The starting design is a 113-residue nanobody with no settled way of sitting on its target, a NadR/Ttd14 AAA domain-containing protein from the Terrabacteria group. All the structures and binding effects described here are computed, not measured.

Target sequence: MVKKYVLTGGPGAGKTSLLIYLEMLGELTIREASEDLIRYQHALGVAPRLDPNFEEKVLKLQLSRERNISPTWHRVFLDRGLLDVLGYYQFLNINPSELMQSVIQRLQQEKVYEKIFLIEHQRVIETTSIRIENIEQALYIEKLQAENYKQFGYEVIRIPFDSVKVRTEMILSNL

Starting nanobody: DVQLQASGGGSVQAGGSLRLSCVASQNVSRFFNVGWYRQVPGSQRERVALIALGQIRLAGSVEGRFTISRDNAKNSIYLQMNNLKPEDSAVYYCRALKYKHYWGQGTQVTVSS

Co-folded model of the target and the binder:
Amino acid sequence: MVKKYVLTGGPGAGKTSLLIYLEMLGELTIREASEDLIRYQHALGVAPRLDPNFEEKVLKLQLSRERNISPTWHRVFLDRGLLDVLGYYQFLNINPSELMQSVIQRLQQEKVYEKIFLIEHQRVIETTSIRIENIEQALYIEKLQAENYKQFGYEVIRIPFDSVKVRTEMILSNL
Amino acid sequence: DVQLQASGGGSVQAGGSLRLSCVASQNVSRFFNVGWYRQVPGSQRERVALIALGQIRLAGSVEGRFTISRDNAKNSIYLQMNNLKPEDSAVYYCRALKYKHYWGQGTQVTVSS
């Protein structure tokens, strides 16, 4: 059975560069569904984050991608998992759809992911800049994501801020 | 802790307008997200409008009719409601997120046909 490894965390934690580095090492990866949906909707001339159904479309795309993982793959690294989508439902205070409810029920009954890696944001020394407010929100989302995976019975392995190479070595040594 | 005080409800005929206000005891620019919700008796509280992640989200039923905004100088969050319909009748609540969820007390909106 293919082993699915999730990289989770807040926005701006460096997950994209880690996934690119893993790909360069020959690992299979799945890109973040929300990023691709934004790109797709932009190409259509639609304002992605103004779409009231955006998070539901992200959920559907994530489910499709996870369902299409080849059973012949040994392992795959995911840029966010299904519980990351739940975290955004909670952050945005969206009532769970029937689809989201069914996903929650399945994940309560089944272990879908092998391990969860929390890609920690850089902890910033306090300043009076706008950057501090953006970091506070990113850290809040990071914590929310980690708490959701823990509540669903996953061990969450923390990957502290460091160079891409060091963080990748931490991930690969904890498979 | 944060206190939210909602006001501006009242009775209006269909097609009318109301502006709801929510005054916060702290700087509204520091909230991660802010929004307006409504509830009719026997139903779940539903989201009407939200400011989050630098963007505005509106329920489909109020799109084009309602507008949400912030005024940082007045520590206030507003819901401008235009072209009101009887189905908009509800108790309206403001909400903010900053590590905790904060709710205002409700303000009644009644739209008569």

Residues are numbered sequentially along each chain, not by an antibody scheme, and CDR1, CDR2 and CDR3 are the nanobody's variable loops. Each round makes one swap in the template, meaning the best design so far.

## Round 1: Position 30

How does Arg30 to Tyr stack up against the template? Roughly level in predicted binding. This CDR1 swap trades a positive charge for an aromatic ring, and neither version can be placed reliably on the target.

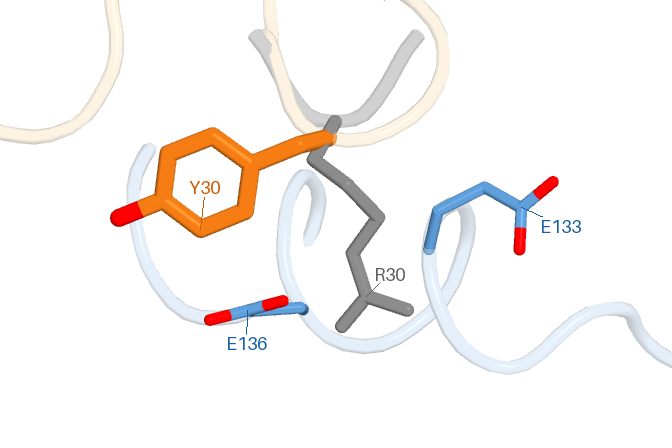
Binder Arg30 to Tyr, with the old side chain in gray, the new one in orange, and target Glu133 and Glu136 in blue. In every panel, a dashed line is a polar contact in that particular model; the text goes by what most predictions agree on, which may be fewer bonds.

## Round 2: Position 97

What is the verdict on Leu97 to Ala? Neutral, by prediction. The leucine's contacts are uncertain, and the small alanine that replaces it in CDR3 makes no consistent contact with the target.

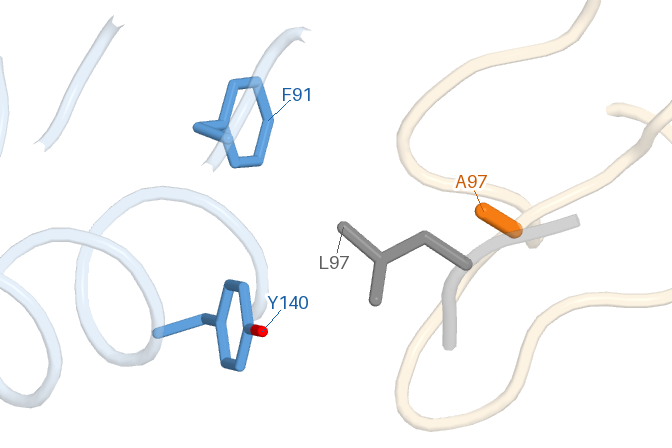
Binder Leu97 to Ala, with target Phe91 and Tyr140.

## Round 3: Position 50

Does Leu50 to Phe give the target a stronger partner? No, it is predicted to give a weaker one. The ring may be too bulky for this CDR2 site, though there is no dependable pose, before or after, to confirm that.

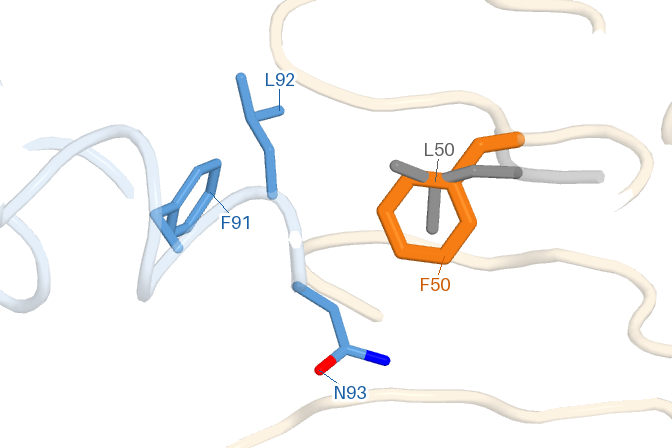
Binder Leu50 to Phe, with target Phe91, Leu92 and Asn93.

## Round 4: Position 55

Does Gln55 to Gly improve on the template? No, computed binding declines. Glycine removes a polar side chain and can loosen a loop such as CDR2, but the docking is too uncertain for contacts to explain the loss.

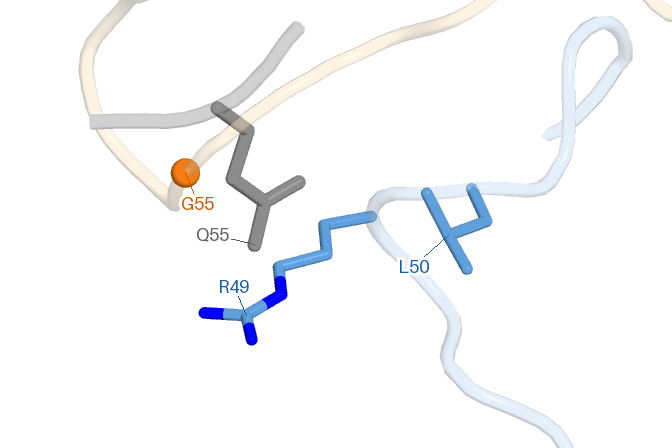
Binder Gln55 to Gly, with target Arg49 and Leu50.

## Round 5: Position 50

Is predicted binding increased, decreased or unchanged by Leu50 to Glu? Decreased. Neither version has a trustworthy pose, but with both a ring and an acid faring worse, the site may prefer a medium-sized hydrophobic side chain.

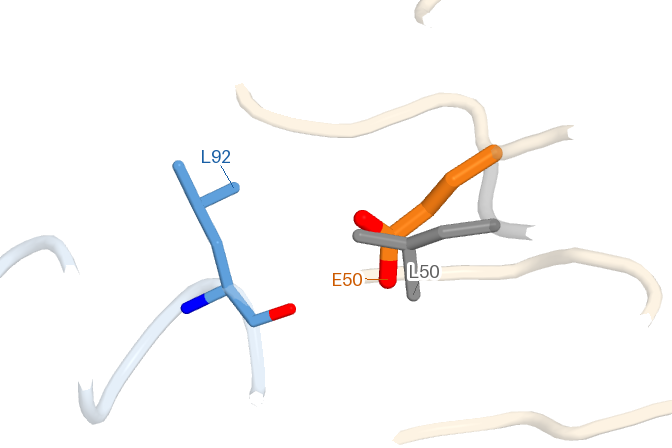
Binder Leu50 to Glu, with target Leu92.

## Round 6: Position 97

Where does Leu97 to Ile land relative to the template? Behind it in modelled binding, with the placement still unresolved. Isoleucine branches right next to the backbone, unlike leucine or the tolerated alanine, and that shape may suit CDR3 poorly.

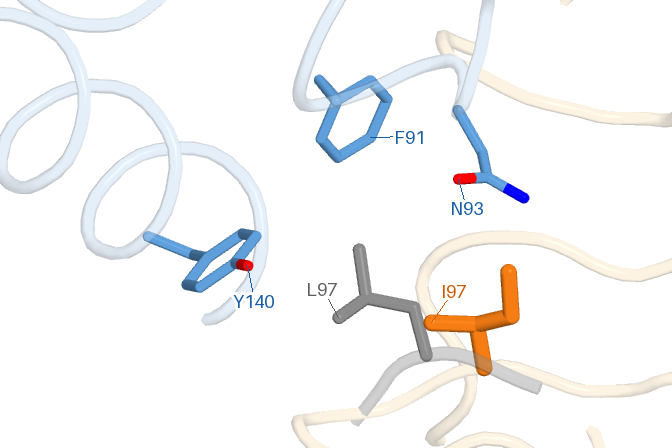
Binder Leu97 to Ile, with target Phe91, Asn93 and Tyr140.

## Round 7: Position 30

And the verdict on Arg30 to Thr? The predicted effect is neutral. A short, uncharged side chain does about as well as the long, charged one, and the nanobody finds no definite seat with either.

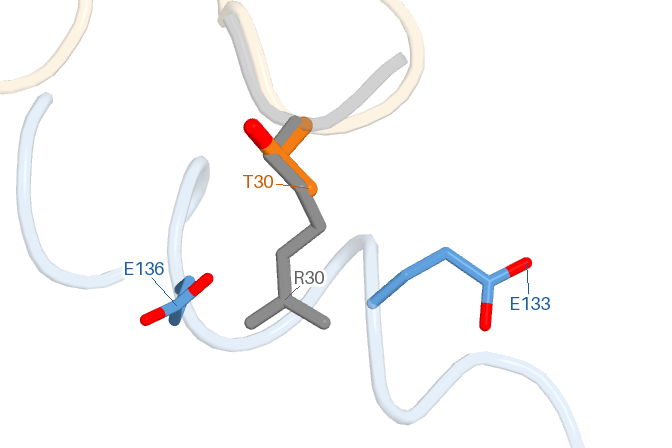
Binder Arg30 to Thr, with target Glu133 and Glu136.

## Round 8: Position 30

Would Arg30 to Lys make a stronger partner? No, an equivalent one is expected. Lysine keeps the charge and leaves the pose in doubt. With three different replacements all level, this template seems indifferent to the chemistry at position 30.

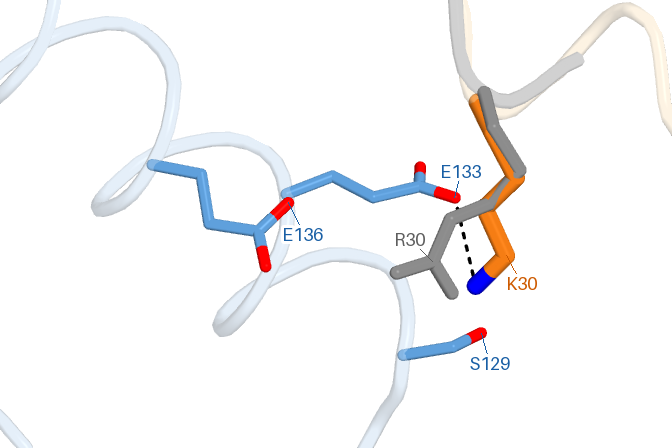
Binder Arg30 to Lys, with target Ser129, Glu133 and Glu136.

## Round 9: Position 32

Is binding any better with Phe32 to Ile? No, it is predicted to decline. Both side chains are hydrophobic, so the size or flat shape of this CDR1 ring may matter, although neither version offers reliable contacts to compare.

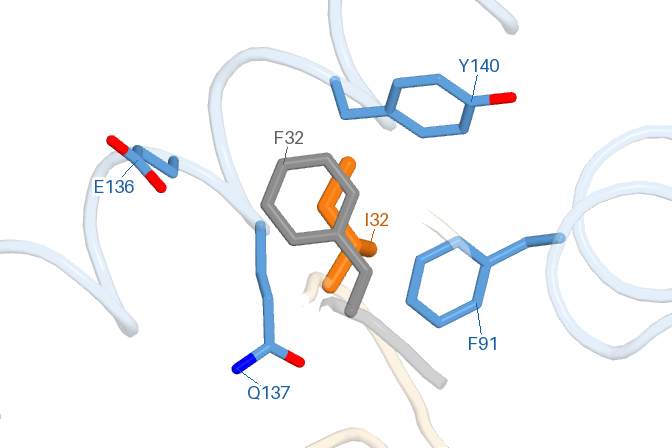
Binder Phe32 to Ile, with target Phe91, Glu136, Gln137 and Tyr140.

## Round 10: Position 99

Does Tyr99 to Leu raise computed binding, lower it or leave it alone? It lowers it. CDR3 loses a ring and a hydroxyl at once, and with both poses uncertain, there is no telling which is missed.

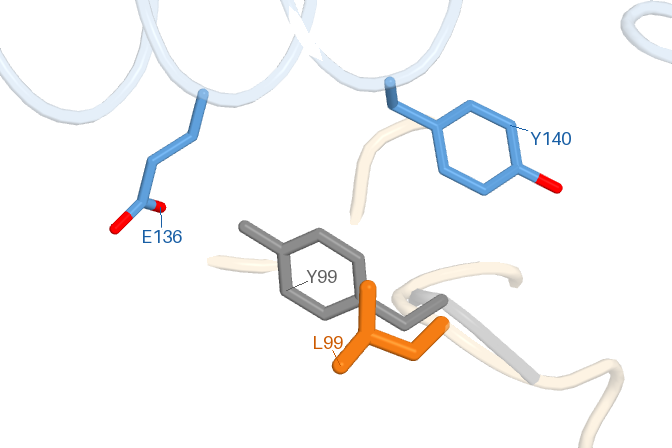
Binder Tyr99 to Leu, with target Glu136 and Tyr140.

## Round 11: Position 50

How does Leu50 to Ile compare with the template? About level in predicted binding, so leucine stays. Where the leucine has no clear placement, the isoleucine rests against target Leu92. The tie fits the idea that this site favors a hydrophobic group of leucine's size.

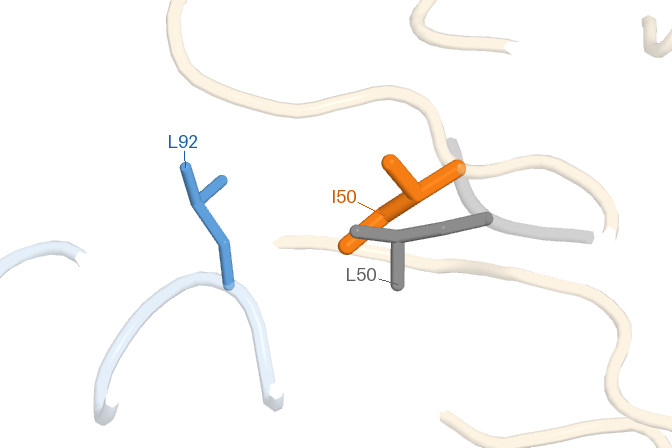
Binder Leu50 to Ile, with target Leu92.

## Round 12: Position 33

What is the call on Asn33 to Asp? Detrimental, by prediction. Aspartate keeps the shape of this CDR1 residue but replaces a hydrogen bond donor with a negative charge. Either change could be responsible, and neither design docks clearly enough to say.

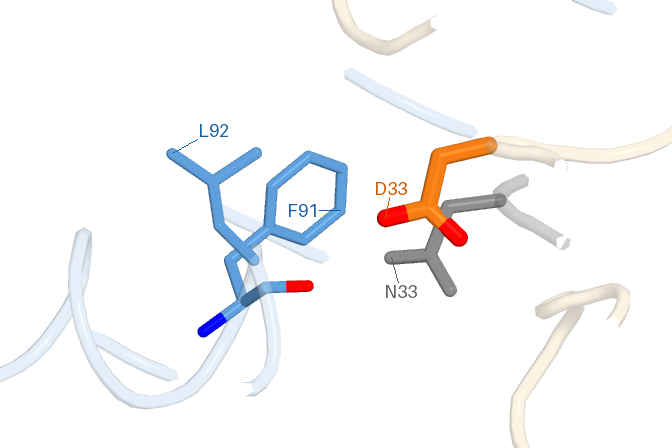
Binder Asn33 to Asp, with target Phe91 and Leu92.

## Round 13: Position 53

Does the target gain a stronger partner from Leu53 to Met? No, the two are modelled as about equivalent. The leucine's contacts are unresolved, while the flexible methionine in CDR2 lies against target Tyr88 and Phe91. Plausible contacts alone do not make a better design, and the template is still the starting sequence.

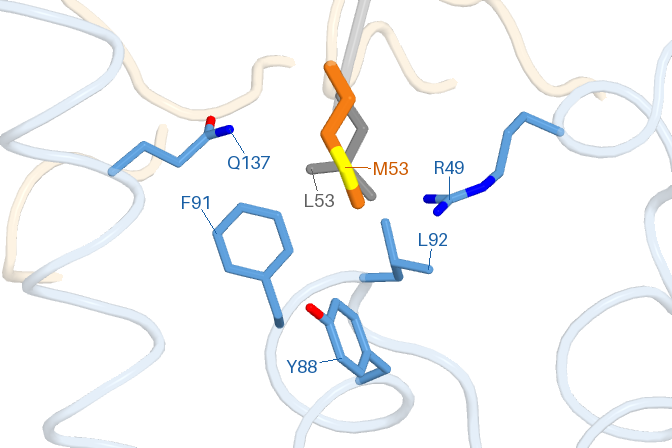
Binder Leu53 to Met, with target Arg49, Tyr88, Phe91, Leu92 and Gln137.

## Round 14: Position 95

Does binding improve with Arg95 to Tyr? Yes, predicted binding improves greatly, and this design becomes the template. With arginine at the base of CDR3, the nanobody has no convincing pose. With tyrosine it has one, and the ring sits against Asn93 in a target loop.

That contact seems modest for so large a gain. Replacing a long, flexible, charged side chain with a stiffer, neutral one may also help the surrounding surface settle onto the target.

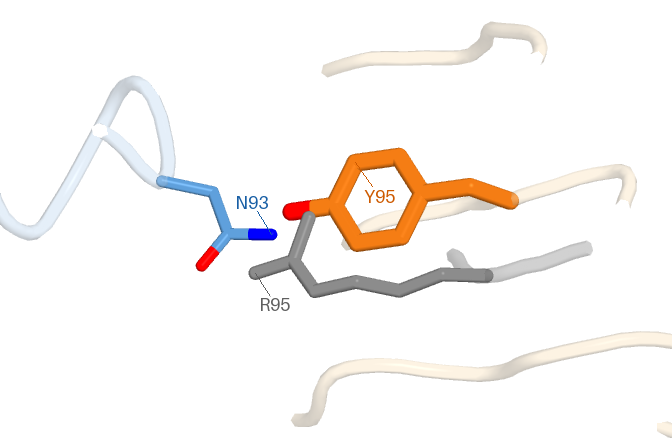
Binder Arg95 to Tyr, with target Asn93.

## Round 15: Position 97

Does modelled binding rise, fall or hold with Leu97 to Val? It falls sharply, so the swap is dropped. In the template, Leu97 presses against target Phe91, whereas with valine the nanobody loses its defined pose.

Valine is shorter, but length alone is an incomplete explanation, since alanine is tolerated in the starting design. Valine and isoleucine both branch beside the backbone, and both fare worse. That points to shape, with the caveat that they are tried on different templates.

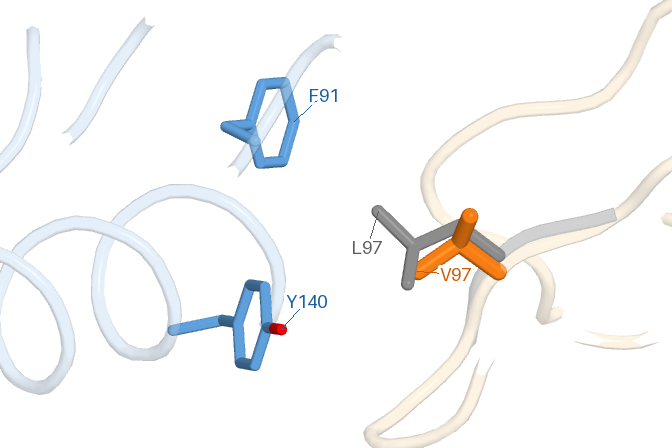
Binder Leu97 to Val, with target Phe91 and Tyr140.

## Round 16: Position 98

How does Lys98 to Tyr measure up against the template? It comes out ahead in predicted binding and is kept alongside Tyr95. The CDR3 lysine forms a salt bridge with target Glu136, while the tyrosine hydrogen bonds to that glutamate and also lies against it.

Exposed salt bridges often contribute little because water competes for both charges, so a polar bond backed by close packing may be worth more. Elsewhere, binder Arg30 gains contact with target Glu133, and binder Gln44 loses a hydrogen bond to target Asn95, so the effect may not be purely local.

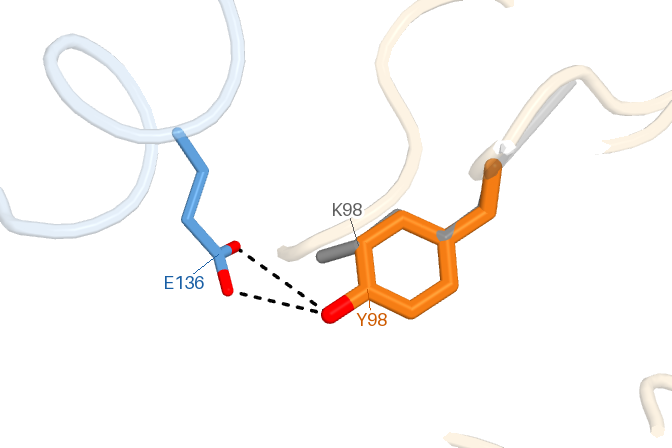
Binder Lys98 to Tyr, with target Glu136.

## The resulting design

The best design overall carries Arg95 to Tyr and Lys98 to Tyr. It is predicted to bind far better than the start, though confidence in its modelled interface is only moderate.

Final nanobody: DVQLQASGGGSVQAGGSLRLSCVASQNVSRFFNVGWYRQVPGSQRERVALIALGQIRLAGSVEGRFTISRDNAKNSIYLQMNNLKPEDSAVYYCYALYYKHYWGQGTQVTVSS

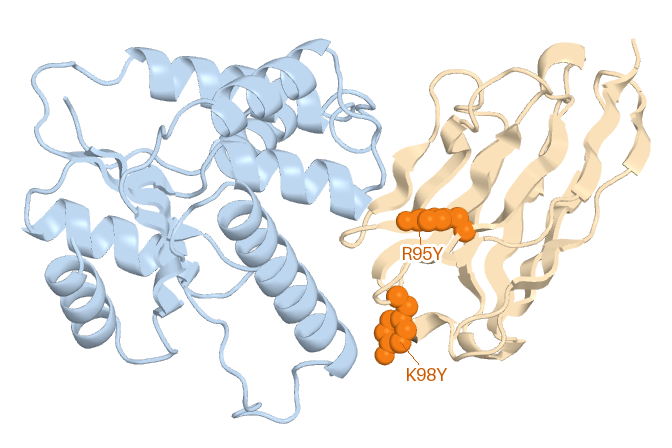
The whole final complex, with the target in pale blue, the binder in pale orange, and the swapped side chains Tyr95 and Tyr98 as orange spheres.

## What this target wants

The predictions favor hydrophobic and aromatic side chains over the helical patch formed by target Tyr88, Phe91, Leu92 and Tyr140. Binder Phe32 and Leu97 each touch both Phe91 and Tyr140, binder Leu53 covers Tyr88, Phe91 and Leu92, and binder Tyr99 leans on Tyr140.

Polar partners complete the site. Binder Asn33 and Arg47 hydrogen bond to the target backbone at Phe91 and Leu92, respectively, and binder Tyr37 bonds to target Asn93. Tyr37 and Arg47 are framework residues, so the interface extends beyond the variable loops. Binder Arg57 forms a salt bridge with target Glu55, as binder Arg30 does with target Glu136, although position 30 tolerates varied swaps in the starting design.

Above all, the predictions favor tyrosine over arginine at binder position 95, followed by tyrosine over lysine at 98, facing target Glu136. They support leucine or isoleucine at binder position 50, and leucine or methionine at 53. They argue against trading the rings at 32 and 99 for aliphatic side chains, and against aspartate at 33, phenylalanine or glutamate at 50, glycine at 55, and isoleucine or valine at 97.